# Fitting a helical minibinder to a bacterial DUF2958 protein

A tyrosine on one of the target's strands offered its broad aromatic ring to an approaching binder. It shared the site with several tryptophans, some smaller nonpolar side chains and a scattering of negatively charged glutamates. The target was a bacterial DUF2958 domain-containing protein, and the binder was a 74-residue minibinder. All structures, and all verdicts on whether a mutation helped, hurt or left binding alone, came from computation rather than measurement.

Target sequence: MELIPTNIEQRLPPLYATEHVKLGDKIVHVKLFTPWTNWTWFVIEYNPETRICWGLVEGHETEWGYFSLDEIEAVEGRGGLRIERDIHFSVSSVRRLVEQGEIRGLV

Starting binder sequence: MNELERLRERFKRLKRKRPSELTAEELEEAKRLYERAKAAYEESDGEDLGVGMFLFMVRSFLRAALEEAKKKEQ

The two are predicted to dock like this:
Amino acid sequence: MELIPTNIEQRLPPLYATEHVKLGDKIVHVKLFTPWTNWTWFVIEYNPETRICWGLVEGHETEWGYFSLDEIEAVEGRGGLRIERDIHFSVSSVRRLVEQGEIRGLV
Amino acid sequence: MNELERLRERFKRLKRKRPSELTAEELEEAKRLYERAKAAYEESDGEDLGVGMFLFMVRSFLRAALEEAKKKEQ
């Protein structure tokens, strides 16, 4: 599946563009997840030339970070499982995601 | 504290800065951190998802920092 479709790519801010936006007011446009673990990526910023994302990564802990879409796409789990885009995810602020229990370990 | 935990703590400190804000010394530290993270991932034979994801985050940060440094060399 396409992890960042073109229509979403066009709406994603470039890297550093939300730097002055309060943490809770930053907008998550894409949720990616492993179907075989509880790892989750919340994409806030994206550079289509380098395919580097910035956002929130949930694994052993929740942390801000840069991650490569190329590397995410290459991950393979047991049984050939792949990282997927949550097609039911609605564009949401970080604050709303924390309130809904989607983001752990913040605020 | 084991080696991986030390690497994670060093990375947390480095990534408090934007990639464009790294000093030359910090960029070299990021390169060393990447090499050590890569070695840790290879030691796990690529089977530890957490180490793999750490490696990917360090590599992505380094690539962003190198791209920003390249832009400044005009």

In the starting model, the binder's third helix lay across the site, reaching the target's Trp39, Trp41, Glu71 and that tyrosine, Tyr66. Lysines on its first helix and an arginine in the following loop paired with target glutamates. Each round made one mutation in the reference, meaning the best design up to that point.

## Round 1: Phe61 to Ile

The binder's Phe61, on the third helix, rested against the target's Tyr66 and was changed to isoleucine. The variant scored far below the reference and was dropped.

The prediction could no longer place the binder reliably, so there were no new contacts to read. Isoleucine is also hydrophobic, but it is shorter and branches close to the backbone, and it probably could not replace a flat ring against the tyrosine.

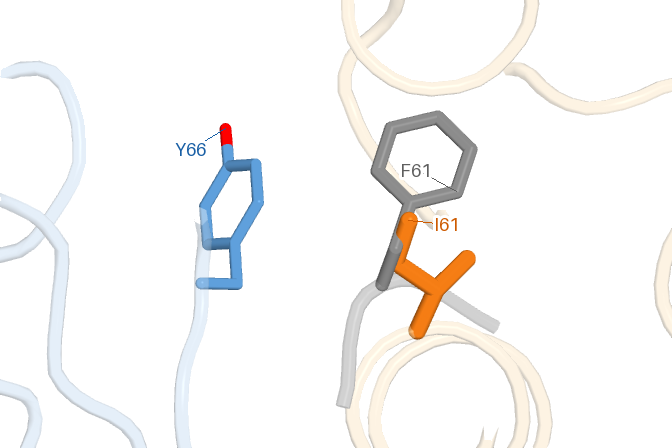
Phe61 to Ile beside the target's Tyr66, with the old side chain in gray, the new one in orange and the target residue in blue. Here and below, any dashes link polar atoms that lie close in one sampled model; the text follows the consensus of the predictions, so the two can differ.

## Round 2: Glu68 to Trp

Farther along the same helix, Glu68 only grazed the target's Tyr16. With tryptophan in its place, predicted affinity decreased, and the glutamate stayed.

The new ring did settle against Tyr16, so the added contact did not explain the loss. One possibility is that a bulky nonpolar group suited the edge of the interface less well than a charged one.

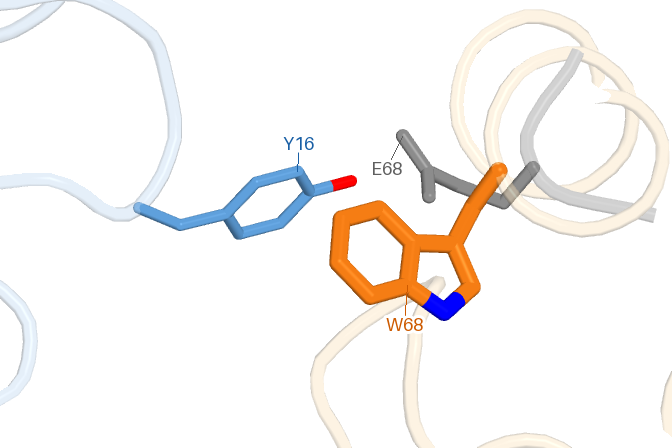
Glu68 to Trp, shown with the target's Tyr16.

## Round 3: Ala64 to His

Histidine replaced Ala64, a third-helix residue whose methyl group only just reached the target's Tyr16 and Ile52. This design came out behind in the prediction and was set aside.

His64 hydrogen-bonded to the target's Tyr16 and leaned on both Tyr16 and Tyr66, while the binder's Arg8 gained a salt bridge to the target's Glu63. These additions did not account for the result. A polar ring must shed water to enter an interface, and that cost may have outweighed them.

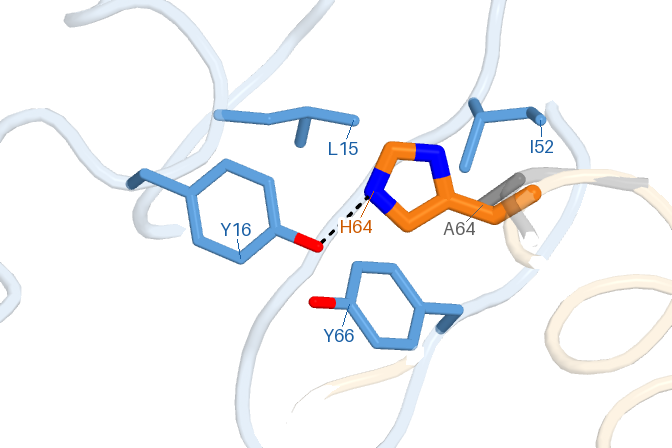
Ala64 to His among the target's Leu15, Tyr16, Ile52 and Tyr66.

## Round 4: Phe61 to Val

The binder's Phe61, still lying against the target's Tyr66, was next replaced with valine. The predicted loss was large, and the reference was unchanged.

As with isoleucine, no dependable arrangement of the complex emerged. Both replacements lack a ring and are less comfortable in a helix because of their branching. Together they suggested that this position needed the size or shape of phenylalanine as well as its hydrophobicity.

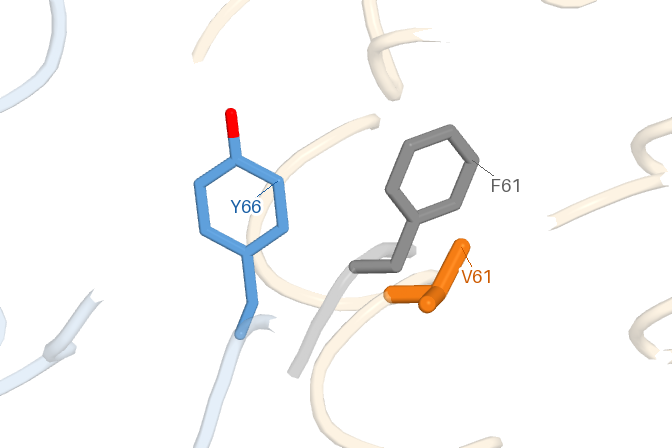
Phe61 to Val next to the target's Tyr66.

## Round 5: Arg59 to Ile

Arg59, on the binder's third helix, formed a salt bridge with the target's Glu71 before its mutation to isoleucine. The variant scored below the reference, so arginine was retained.

Ile59 still touched Glu71 but could not pair with its charge. Other contacts shifted in both directions: the binder's Arg63 found the target's Asp70, for example, while the binder's Met57 left the target's Glu63. The rearrangement apparently did not repay the loss of the original charge pair.

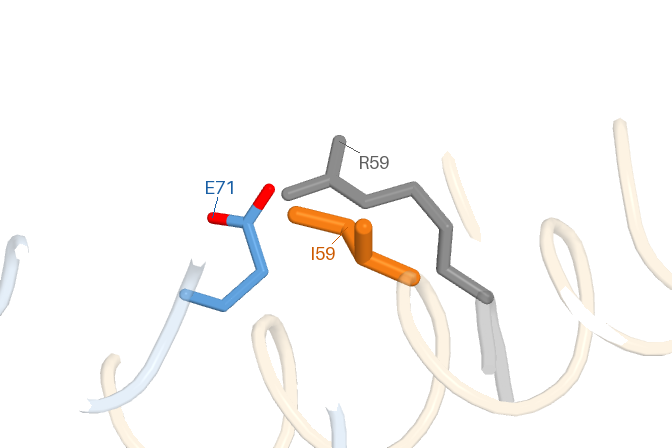
Arg59 to Ile, drawn with the target's Glu71.

## Round 6: Lys15 to Val

On the first helix, Lys15 made a salt bridge to the target's Glu63 and a hydrogen bond to the backbone of the target's Trp64. When it became valine, predicted affinity decreased sharply, and the mutation was discarded.

The model gave no trustworthy binding position. Valine has neither the reach nor the charged amino group of lysine, so it presumably removed both polar links at once.

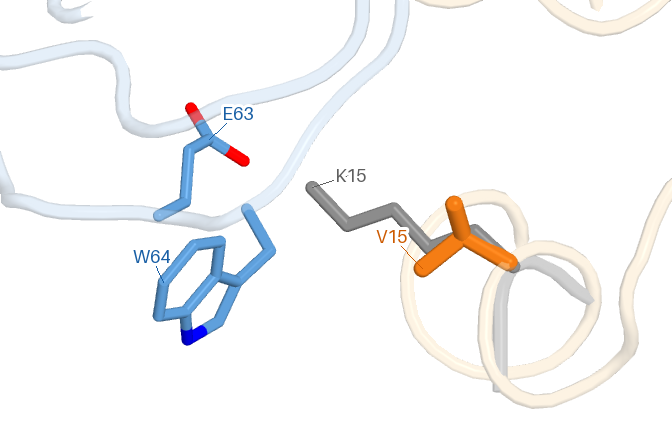
Lys15 to Val, laid onto the earlier design's pose, with the target's Glu63 and Trp64.

## Round 7: Ala64 to Met

The binder's Ala64, in faint contact with the target's Tyr16 and Ile52, was changed to methionine. The variant came out ahead in the prediction and became the reference.

Met64 nestled against the target's Leu15, Ile52 and Tyr66. Elsewhere, the binder's Lys15 added contact with the target's Trp64, while its Arg18 and Ser60 lost some packing. A flexible, nonpolar side chain probably filled space that alanine had left empty and that the rigid, polar histidine had suited poorly.

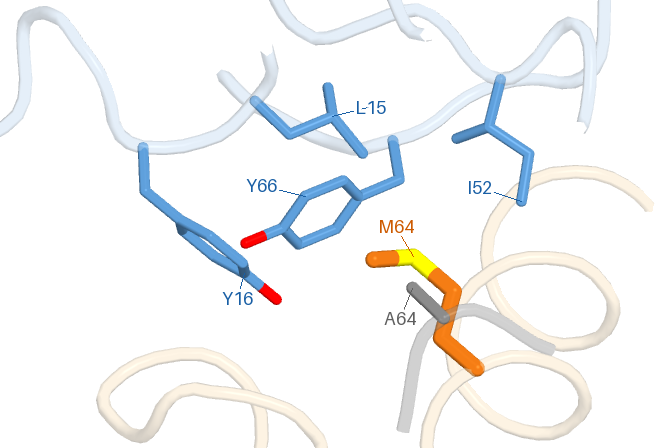
Ala64 to Met among the target's Leu15, Tyr16, Ile52 and Tyr66.

## Round 8: Leu49 to Val

Near the beginning of the third helix, Leu49 touched the target's loop residues Thr37 and Trp39. Shortening it to valine left predicted affinity about the same, and the reference kept leucine.

Val49 held on to Trp39 but not Thr37, and the binder's Met64 slipped off the target's Ile52. Leucine's extra length seemed to have been contributing little.

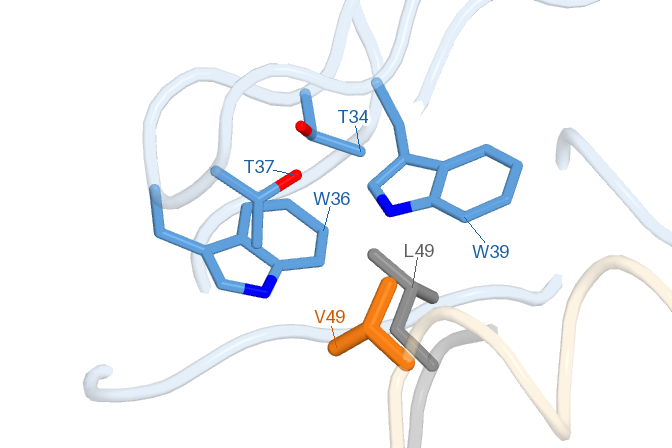
Leu49 to Val beside the target's Thr34, Trp36, Thr37 and Trp39.

## Round 9: Lys15 to Leu

Leucine took the place of the binder's Lys15, which paired with the target's Glu63 and both touched Trp64 and hydrogen-bonded to its backbone. This variant fell far behind in the prediction and was not kept.

Its placement on the target was too uncertain to interpret. Leucine is longer than valine and sits well in helices, so the failure of both pointed toward the missing charge and hydrogen bond as the likely cause.

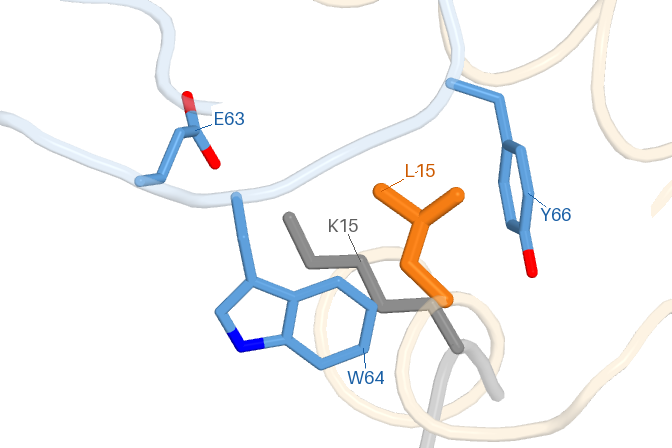
Lys15 to Leu, laid onto the earlier design's pose, with the target's Glu63, Trp64 and Tyr66.

## Round 10: Lys15 to Arg

The same lysine, linked to the target's Glu63 and Trp64, was changed to arginine. The result was a predicted loss, though milder than with valine or leucine, and lysine remained.

Arg15 preserved the backbone hydrogen bond and the contact with Trp64, but the salt bridge to Glu63 disappeared. Positive charge alone was apparently insufficient. The compact tip of lysine may have served both partners in a way that the broad, flat tip of arginine could not.

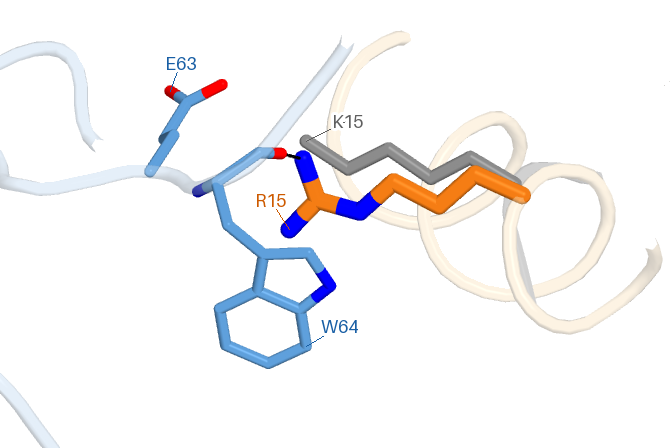
Lys15 to Arg alongside the target's Glu63 and Trp64.

## Round 11: Gly52 to Arg

Gly52, in the binder's third helix, had no consistent contact with the target and was mutated to arginine. Predicted affinity increased, and the new reference carried both Arg52 and Met64.

Arg52 lay against the target's Val75, and the binder's Arg63 gained a hydrogen bond to the backbone of the target's Thr50. The new arginine formed no salt bridge with the target. Its benefit may have come from these contacts or from steadying the helix, since glycine's flexibility works against helical structure.

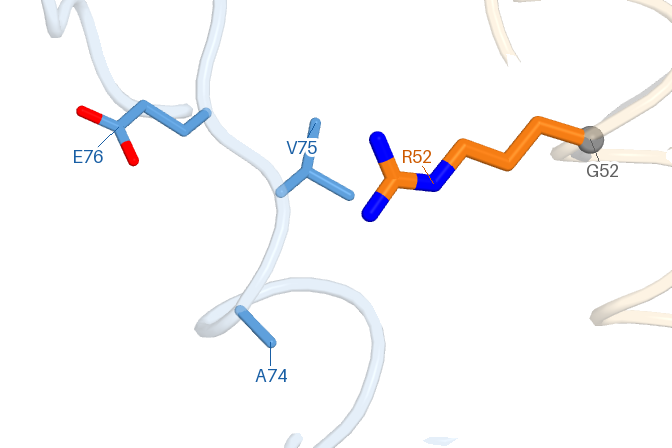
Gly52 to Arg near the target's Ala74, Val75 and Glu76.

## Round 12: Ser60 to Glu

Ser60, on the third helix, sat against the target's Tyr66 and Phe67 and hydrogen-bonded to the backbone of its Ser68. With glutamate there, the design scored far below the reference and was rejected.

Glu60 lost those contacts, touched the target's Ile52 instead and brought its negative charge close to the target's Glu71. The binder's Arg52 and Arg63 lost contacts too. A larger side chain in a close fit, a broken hydrogen bond and charge repulsion could all have contributed.

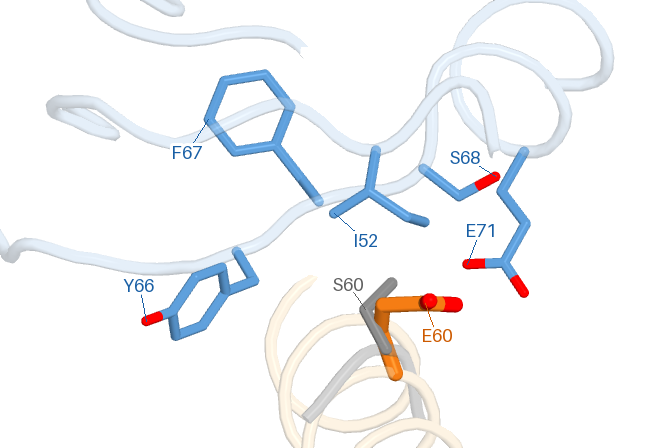
Ser60 to Glu with the target's Ile52, Tyr66, Phe67, Ser68 and Glu71.

## Round 13: Leu49 to Phe

The binder's Leu49, resting on the target's Thr37 and Trp39, was exchanged for phenylalanine. This brought a predicted gain, and Phe49 joined Arg52 and Met64 in the reference.

The ring kept both of leucine's partners and also reached the target's Thr34, Trp36, Trp41 and Val75, while the binder's Arg52 gave up its contact with Val75. This tryptophan-rich pocket seemed to have room that neither leucine nor valine filled, which would explain why those two had fared alike.

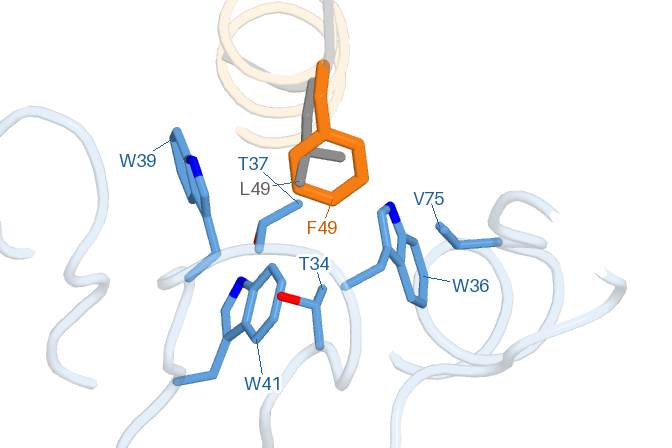
Leu49 to Phe amid the target's Thr34, Trp36, Thr37, Trp39, Trp41 and Val75.

## Round 14: Glu9 to Ala

Glu9, on the binder's first helix, made no lasting contact with the target and was trimmed to alanine. The variant scored about level with the reference and was not adopted.

Ala9 did not engage the target either. Both residues are well tolerated in helices, so the exchange probably disturbed neither the fold nor the interface.

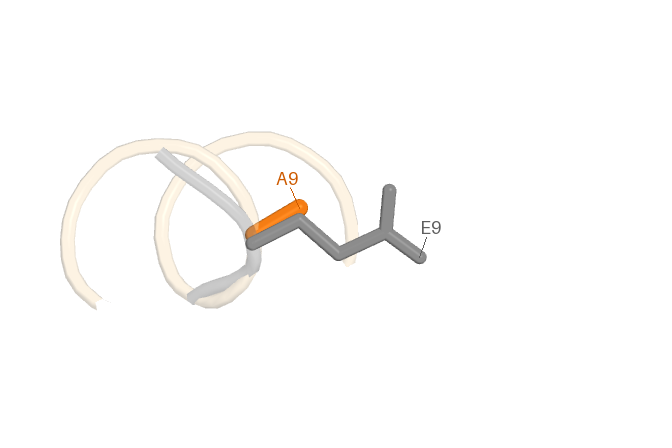
Glu9 to Ala, with no target residue close enough to be drawn.

## Round 15: Phe49 to Gln

Glutamine replaced the binder's Phe49, which was lodged among the target's tryptophans, threonines and Val75. Predicted affinity decreased, so phenylalanine stayed.

Gln49 merely brushed the target's Trp36 and Trp39. A new salt bridge between the binder's Arg8 and the target's Glu63 evidently did not compensate. The slimmer, polar side chain probably left much of the pocket unfilled.

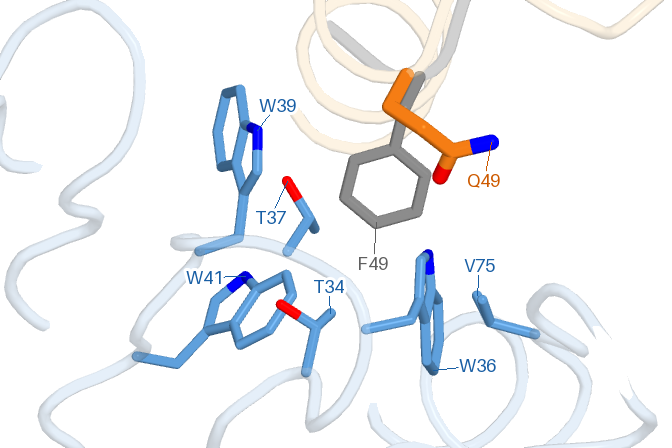
Phe49 to Gln with the target's Thr34, Trp36, Thr37, Trp39, Trp41 and Val75.

## Round 16: Gly50 to Glu

Gly50, on the third helix, lightly touched the target's Trp39 and was changed to glutamate. The prediction was essentially a tie, and the reference stood.

Glu50 made fuller contact with Trp39, and the binder's Arg8 and Met64 reached the target's His60 and Tyr16, respectively. However, the binder's Phe49 drew away from the target's Trp41 and Val75, so the gains and losses may have cancelled.

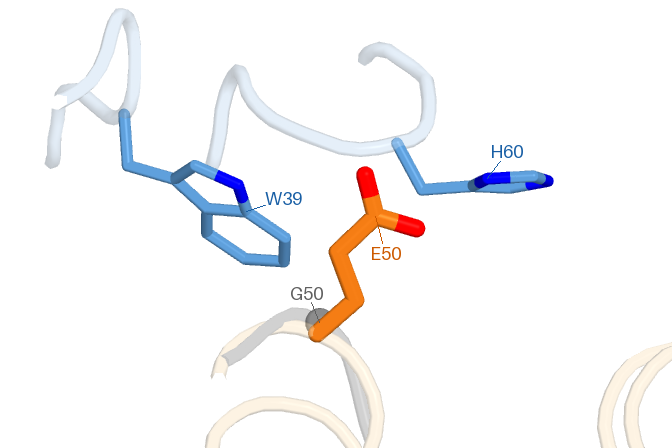
Gly50 to Glu, shown with the target's Trp39 and His60.

## The final design and what the target wanted

The best design combined Ala64 to Met, Gly52 to Arg and Leu49 to Phe. It scored far above the starting binder, and its interface was predicted with confidence.

Final binder sequence: MNELERLRERFKRLKRKRPSELTAEELEEAKRLYERAKAAYEESDGEDFGVRMFLFMVRSFLRMALEEAKKKEQ

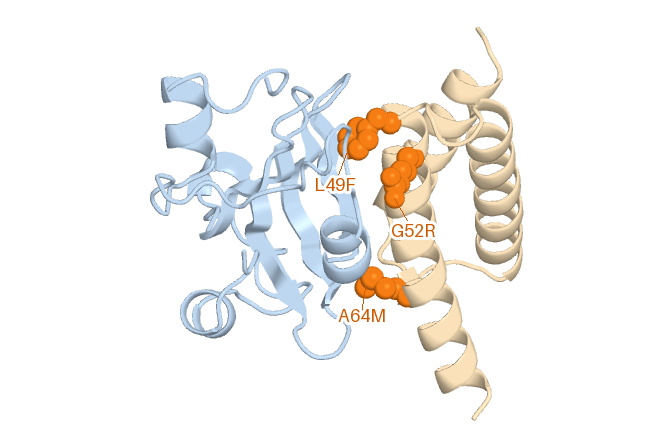
The whole final complex, with the target in pale blue, the binder in pale orange and the side chains that differ from the start as orange spheres.

The predictions favored a third helix with well-fitted nonpolar side chains: an aromatic ring at binder position 49 for the target's tryptophan-rich pocket, phenylalanine at 61 against the target's Tyr66, and a flexible methionine at 64 against its Leu15, Ile52 and Tyr66. The binder's Met53, Phe56 and Met57 completed this face but were never varied. Arginine was preferred to glycine at 52, although it had no steady target contact in the final model.

They also favored precisely placed polar groups: lysine at binder position 15 for the target's Glu63 and Trp64 backbone, a small serine at 60 for its Ser68 backbone, and arginine at 59 for its Glu71. The binder's Lys12 and Arg18 supplied further, untested salt bridges to the target's Glu61 and Glu19.

The changes most worth avoiding, judging by the predicted losses, were nonpolar residues at binder position 15, branched aliphatic residues at 61 and glutamate at 60. Smaller losses argued against arginine at 15, glutamine at 49, isoleucine at 59, histidine at 64 and tryptophan at 68. Overall, the predictions favored filling the target's nonpolar hollows while leaving the existing salt bridges and backbone hydrogen bonds intact.